# Reading a nanobody interface on a Strongyloides transthyretin-like protein

The surface this nanobody covers is built from several β-strands, a loop rich in aspartate, and the tail of the chain. It belongs to a transthyretin-like family protein from Strongyloides, possibly one domain of a longer protein.

Target sequence: MQSIGVRGILKCGNEPASNVHVKLIDEDRGPDSDDLLDSSYTDHDGKFQLSGHAYELTNIDVELHILHDCNNNGKTCQREWLIRIPEKYISQDREPKKFINLGTLNLEVELEQEDKECK

Starting nanobody: QVKLEESGGGSVQAGGSLRLSCAASGHIYRARSMGWFRQVPGKEREGVARIFIRRGDTWYADSVRDRFTISQDNAKNTVYLQMNSLKLEDTAIYYCTLRLSPSSSQKSSTEVWGQGTQVTVSS

In silico complex, binder last:
Amino acid sequence: MQSIGVRGILKCGNEPASNVHVKLIDEDRGPDSDDLLDSSYTDHDGKFQLSGHAYELTNIDVELHILHDCNNNGKTCQREWLIRIPEKYISQDREPKKFINLGTLNLEVELEQEDKECK
Amino acid sequence: QVKLEESGGGSVQAGGSLRLSCAASGHIYRARSMGWFRQVPGKEREGVARIFIRRGDTWYADSVRDRFTISQDNAKNTVYLQMNSLKLEDTAIYYCTLRLSPSSSQKSSTEVWGQGTQVTVSS
């Protein structure tokens, strides 16, 4: 049993980035499926907190996905940030012992390896 | 729609080599990785190799490690499987797959499958 907890605050420039979709994903490097551990939306102040657990023999590979429209200029595909969570924050219990605090992230920043999600 | 086209299958003598190709087209924006499964008729499909599109990380089943190499050409949305030192037990239908990320409505990833290509290894 492995668990993880992640929290932070999202902004778009000087404004809180509210109602931003955040997902915590357990990525399998092999043949098994990836799984959603938790999903939420940032609150009015841009805050989020996610936690989840997985049942695996090997260490889980956790990613935080942030799907947003900051500086997206009305485009139909949303910008997606993919953030890998260090293994040291993975607890060997059902409940996480540590929450990684990502601090405040400004979504105006353009990441060289950011993705897009179209519907 | 996502569409996968495999090519490169065929017959080869044991110890020989083949190279499989798989090109992806369509709406691939949620794609995280591409890979290969294989299936011997009457048996369950098994994973063979996988490459993670952005990071380039690879995974191999133990039975093919050091003999097979997966690689990608991101400009063409294409992955390759170089199969060396082929054995009789490598005979199977090889399926290209593309893995899409989980979502709130689909909590497990989705695999998109190609139609498959036959690889036959003879002595």

Positions are numbered sequentially along each chain, without an antibody numbering scheme. Every structure and every effect on binding described here comes from computation, not experiment.

At the start, the binder's CDR3 lies along target residues D34 to L36 and reaches into the loop from D28 to D32. CDR2 meets that loop and the nearby acids E27 and E63, while CDR1 extends to the tail. Each mutant is made from the current lead, the best design so far, and compared with it.

## S to T at position 108

The binder's S108, in CDR3, hydrogen bonds to target D35. With T here, the mutant is predicted to bind about as well as the current lead, which stays in place. T108 makes the same bond, so the hydroxyl appears to do the work while the added methyl is tolerated.

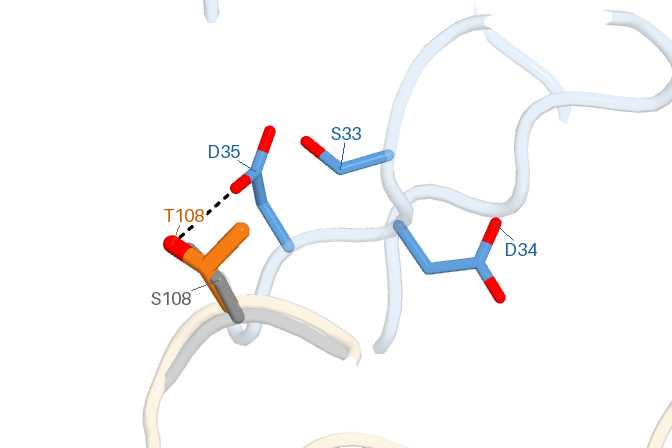
S to T at position 108 near target S33, D34 and D35, with the old side chain gray, the new one orange and target residues blue. Dashes in these pictures mark polar contacts in a single prediction; the text goes by what most predictions agree on, which may be fewer bonds.

## S to P at position 104

S104, also in CDR3, only grazes target H21 and L36. In the model, P here seems not to matter for binding, and the change is not kept. The proline ring rests against both residues, but this extra nonpolar contact apparently earns little.

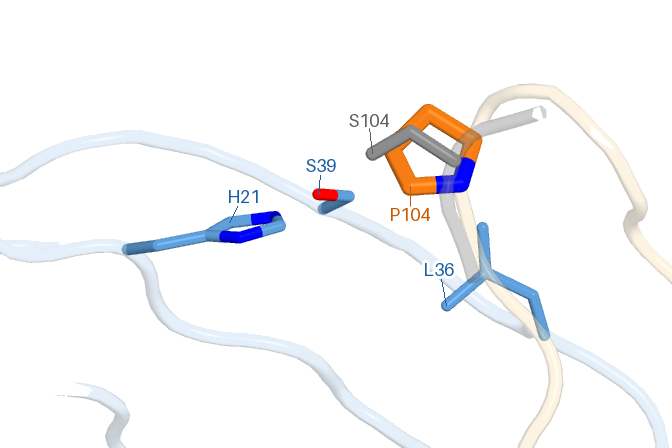
S to P at position 104, with target H21, L36 and S39.

## S to H at position 109

CDR3's S109 lies against target D34, pairing with it backbone to backbone and making a further hydrogen bond to its main chain. If the binder takes H here, it is expected to bind about as strongly, so the lead stands.

H109 loses the backbone pairing but still bonds to the D34 main chain and also contacts target S33. Elsewhere, binder R99 gives up some loop bonds while binder R30 and S103 form new ones. Gains and losses may simply cancel.

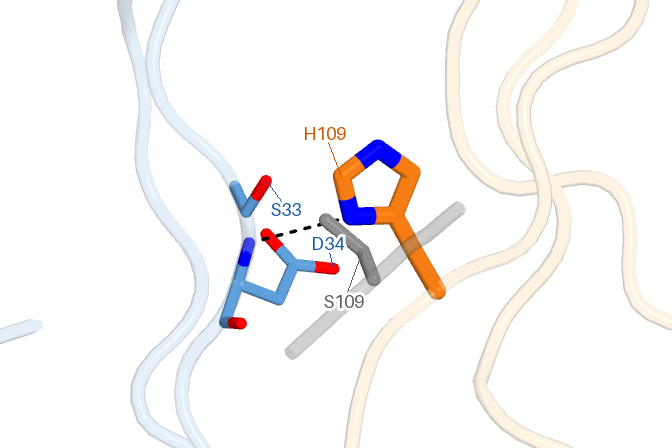
S to H at position 109, with target S33 and D34.

## D to E at position 57, R to A at position 99, S to K at position 104

The binder's D57, in CDR2, forms a salt bridge with target R29, and S104 skims target H21 and L36. R99, in CDR3, hydrogen bonds to the backbone of target D28, G30, P31 and D32 and pairs with the charge of D34.

When these changes are modeled, the complex is greatly destabilized, and the mutant is dropped. No reliable pose emerges. Alanine cannot replace arginine's reach or charge, which makes position 99 a suspect, but the three changes cannot be separated.

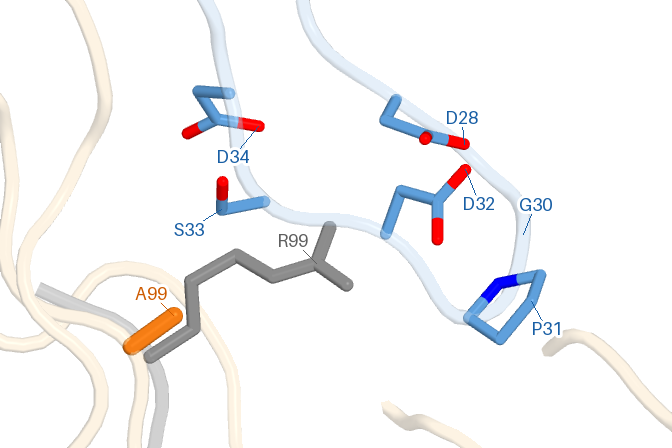
R to A at position 99, with target D28 and G30 through D34.

## D to Y at position 57, R to L at position 99, S to K at position 108

These changes replace the binder's partners for target R29, the acidic loop and D35, respectively. Carrying them, the binder is predicted to be severely impaired, and the lead is retained. Its placement is too uncertain to read contacts from. Leucine offers the loop no side-chain hydrogen bonds, though either companion change could also contribute.

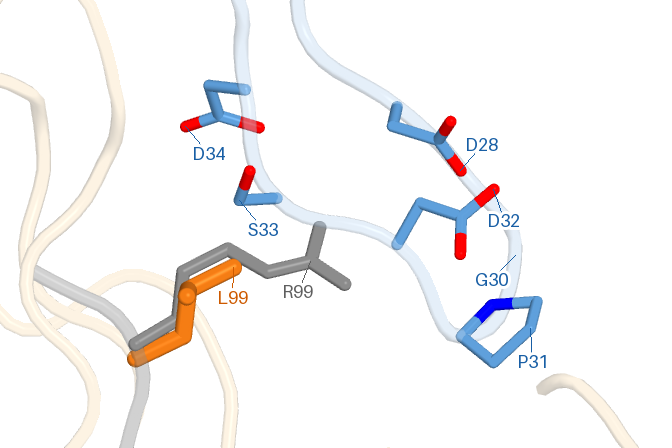
R to L at position 99, with target D28 and G30 through D34.

## R to I at position 50

R50, in the binder's CDR2, hydrogen bonds to the backbone of target G30. The I mutant underperforms the current lead in predicted binding and is set aside.

I50 leans on target P31 instead. Binder R99 also loses its links to target D28 and D34, although binder R32 picks up D34. A nonpolar contact seems a poor substitute for a hydrogen bond donor at this loop.

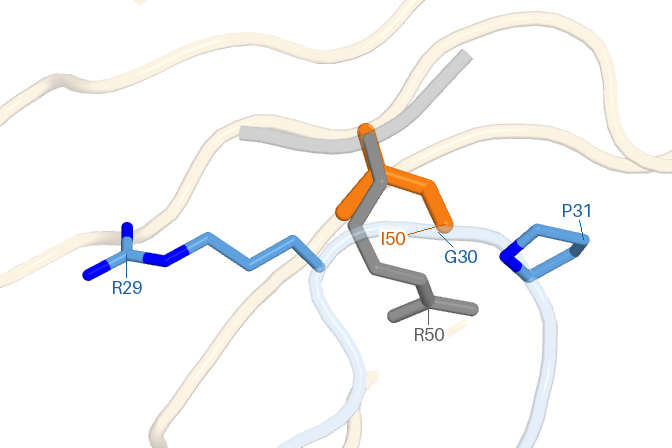
R to I at position 50, with target R29, G30 and P31.

## Y to V at position 29, R to S at position 32, S to G at position 101

In CDR1, the binder's Y29 rests on target C118, and R32 forms salt bridges with target E27 and E63. CDR3's S101 brushes target H65. This mutant is computed to be about as effective a binder as the lead and is not adopted.

V29 hardly reaches C118, G101 has no lasting contact, and S32 hydrogen bonds to target D34. The R32 salt bridges thus look dispensable, at least in this combination.

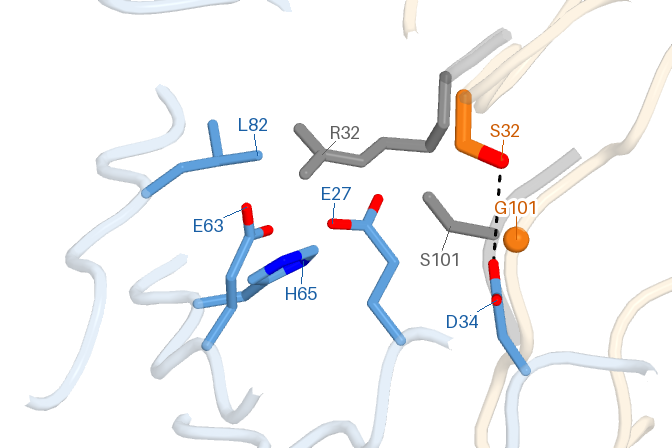
R to S at position 32 and S to G at position 101, with target E27, D34, E63, H65 and L82.

## S to D at position 104

The binder's S104 sits at the edge of contact with target H21 and L36. Aspartate here seems to help predicted binding, and this mutant becomes the current lead.

D104 hydrogen bonds to target H21 and S39. Its carboxylate probably reaches polar partners that serine and proline leave unused. An acidic target can still offer a good local site for an acid.

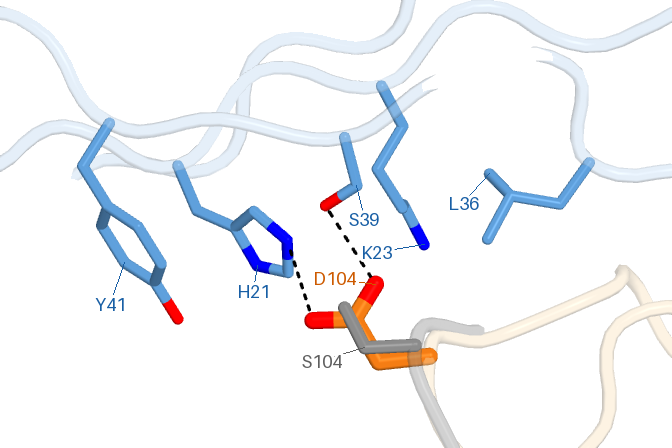
S to D at position 104, with target H21, K23, L36, S39 and Y41.

## R to K at position 32, D to T at position 104, S to T at position 109

In the lead, R32 pairs with target E27 and E63, D104 bonds to target H21 and S39, and S109 holds the backbone of target D34. With all three replaced, the binder is expected to bind far less strongly, so none of the changes is kept.

The model finds no dependable pose. Removing the D104 carboxylate may contribute, but serine there gave a confident starting interface to compare against, so the full loss remains unexplained.

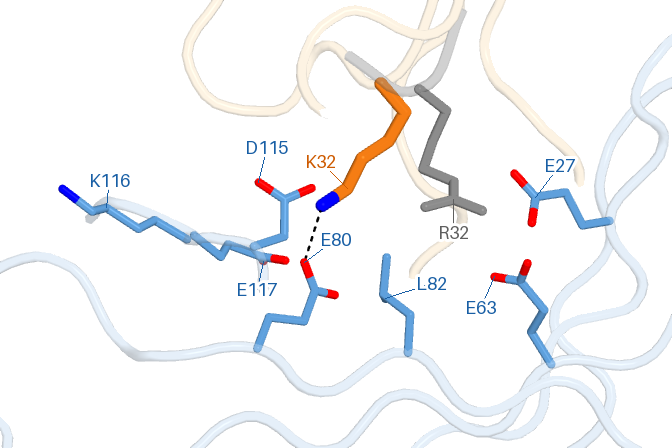
R to K at position 32, with target E27, E63, E80, L82 and D115 through E117.

## R to S at position 32, F to H at position 52, S to T at position 108

The binder's R32 bridges to target E27 and E63, F52 in CDR2 lies against target R29, and S108 bonds to target D35. When this mutant is modeled, the complex is greatly stabilized, and all three changes enter the lead.

S32 hydrogen bonds to target D34, H52 to E27, and T108 to D35. Binder R54 switches its salt bridge from target D115 to E63, and binder R55 no longer sits close to the like charge of target R29. Histidine may suit this acidic patch by combining a ring with hydrogen bonding. It is never tested alone, however, so the credit belongs to the combination.

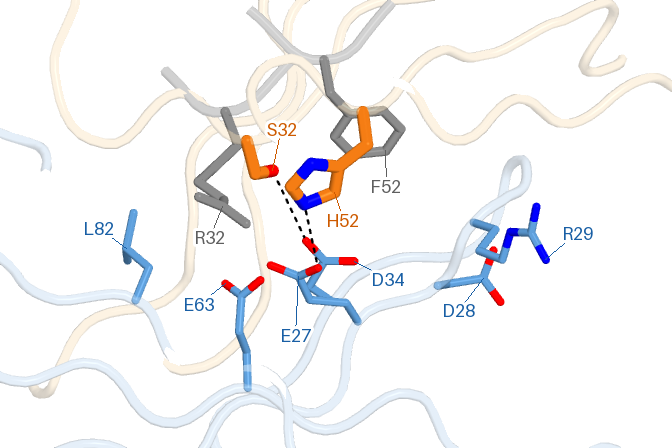
R to S at position 32 and F to H at position 52, with target E27, D28, R29, D34, E63 and L82.

## Y to L at position 29, R to Y at position 54, S to G at position 109

Binder Y29 covers target E117 and C118, and S109 holds target D34. R54, in CDR2, pairs with target E63 and touches L82 and Q113. With these changes, the binder is much impaired in predicted binding, and the lead stays.

L29 shifts to target K119. Y54 contacts L82 and bonds to D115 but has no salt bridge, while G109 keeps only the backbone pairing. Binder R55 is again near target R29. Poorer charge matching is plausible, but no single change can be blamed.

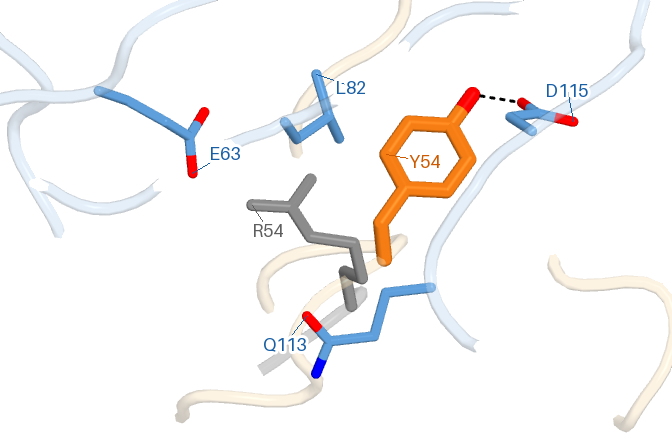
R to Y at position 54, with target E63, L82, Q113 and D115.

## R to Y at position 99

In the lead, R99 bonds to the backbone of target D28, G30 and D32 and forms a salt bridge with D34. The Y mutant falls far below the lead in predicted binding and is discarded.

Y99 engages only target P31, and binder R50 takes over D32 and D34 without making up the loss. This isolated change suggests that the loop needs arginine's positive, multiply donating group, consistent with the mutants carrying A or L here.

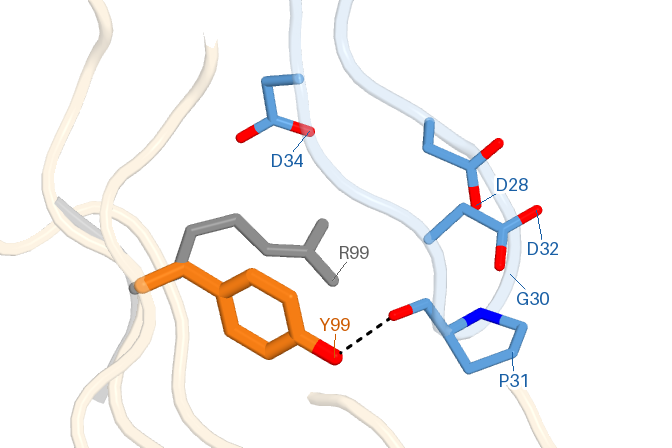
R to Y at position 99, with target D28, G30, P31, D32 and D34.

## P to F at position 102

CDR3's P102 nestles against target I25, D34, D35 and L36, and its backbone bonds to target K23. The F mutant is predicted to be a much weaker binder and is not kept.

F102 retains those partners, but binder D104 loses target S39 and binder K107 no longer lies against L36. The larger side chain, or the loss of proline's rigidity, probably disturbs the surrounding CDR3.

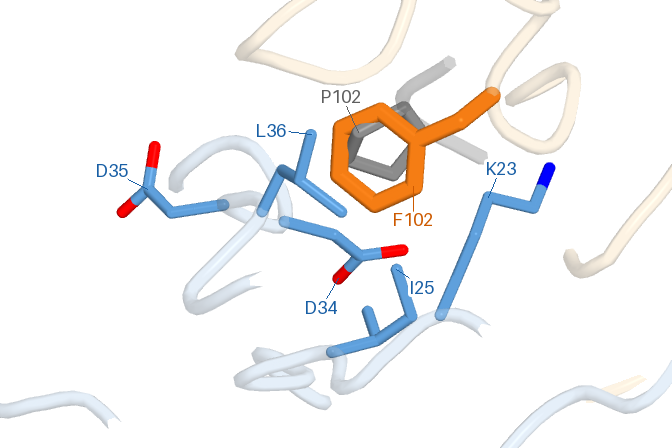
P to F at position 102, with target K23, I25, D34, D35 and L36.

## Y to P at position 29, R to Y at position 99, S to Y at position 109

The outgoing binder residues touch the target's tail, acidic loop and D34, respectively. Replacing them seems to hurt modeled binding badly, and the lead is unchanged. No trustworthy pose results. Y99 alone already carries a large predicted cost, so this says little about the other two changes.

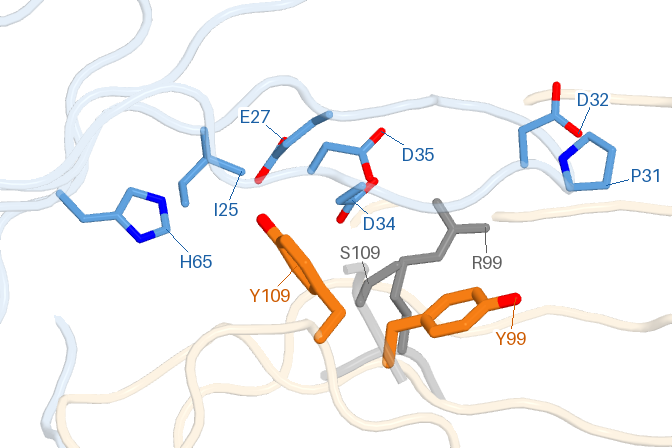
S to Y at position 109 and R to Y at position 99, laid onto the earlier design's pose, with target I25, E27, P31, D32, D34, D35 and H65.

## R to I at position 55

R55, in CDR2, forms salt bridges with target E27, D61 and E63, but also presses against the positively charged R84. With I here, the binder is expected to bind more strongly, and this mutant becomes the lead.

I55 fits against target L82 and R84, while binder H27, Y29 and R30 make new contacts with the target's tail. Nonpolar packing and relief from repulsion appear to outweigh the lost salt bridges.

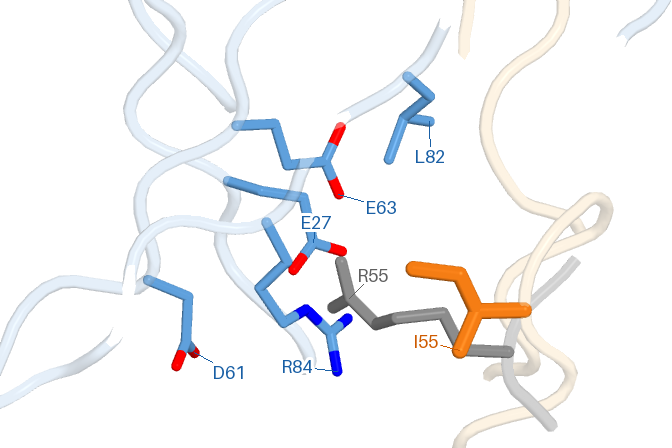
R to I at position 55, with target E27, D61, E63, L82 and R84.

## S to R at position 109

The binder's S109 still lies against target D34 and bonds to its backbone. When R is modeled here, the complex is strongly destabilized, so serine stays.

R109 keeps the backbone pairing and reaches target P31 and S33, but forms no salt bridge. Meanwhile, binder R50, R54 and T108 lose their bonds to target G30, Q113 and D35. Since histidine was tolerated in the starting design, bulk alone is an unlikely explanation. Arginine's length and charge may unsettle the arrangement around the loop.

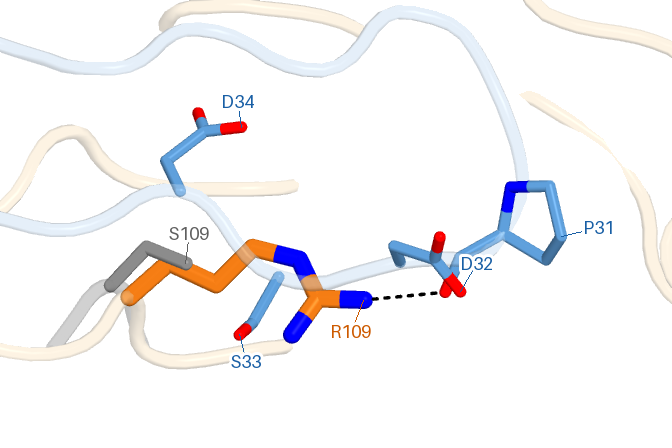
S to R at position 109, with target P31 through D34.

## What this target wants from a binder

The best design carries S32, H52, I55, D104 and T108. It has a confidently modeled interface and is predicted to bind far better than the starting nanobody.

Final nanobody: QVKLEESGGGSVQAGGSLRLSCAASGHIYRASSMGWFRQVPGKEREGVARIHIRIGDTWYADSVRDRFTISQDNAKNTVYLQMNSLKLEDTAIYYCTLRLSPSDSQKTSTEVWGQGTQVTVSS

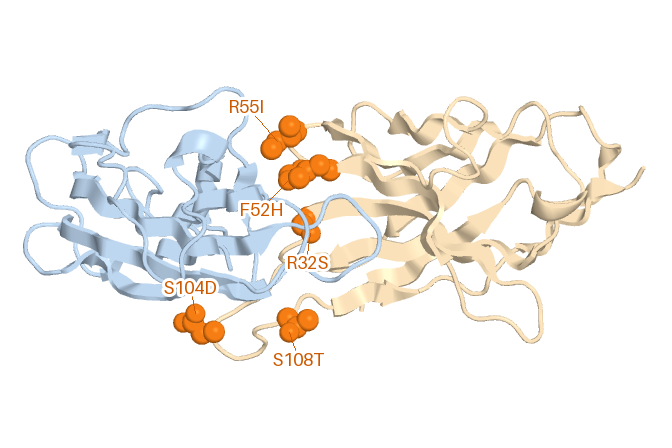
The whole final complex, with the target pale blue, the binder pale orange and the side chains that differ from the start as orange spheres.

The predictions favor arginine at binder positions 99 and 50, donating hydrogen bonds to the target's acidic loop, with R99 also pairing with D34. Along CDR3, they favor proline at 102 against target I25 and L36, aspartate at 104 for target H21 and S39, and serine or threonine at 108 for target D35. Serine suits 109, where histidine was also tolerated.

In CDR2, they favor nonpolar isoleucine at 55 against target L82 and R84. Histidine at 52, near target E27 and E63, and serine at 32 are supported as a combination with T108. Evidence for keeping the binder's R54 comes only from a combined mutant.

The predictions argue against removing the arginines at 50 or 99, placing phenylalanine at 102, or putting arginine at 55 or 109. Although this surface is rich in acids, positive charge is favored only at particular sites, and each side chain has to suit its immediate neighbors.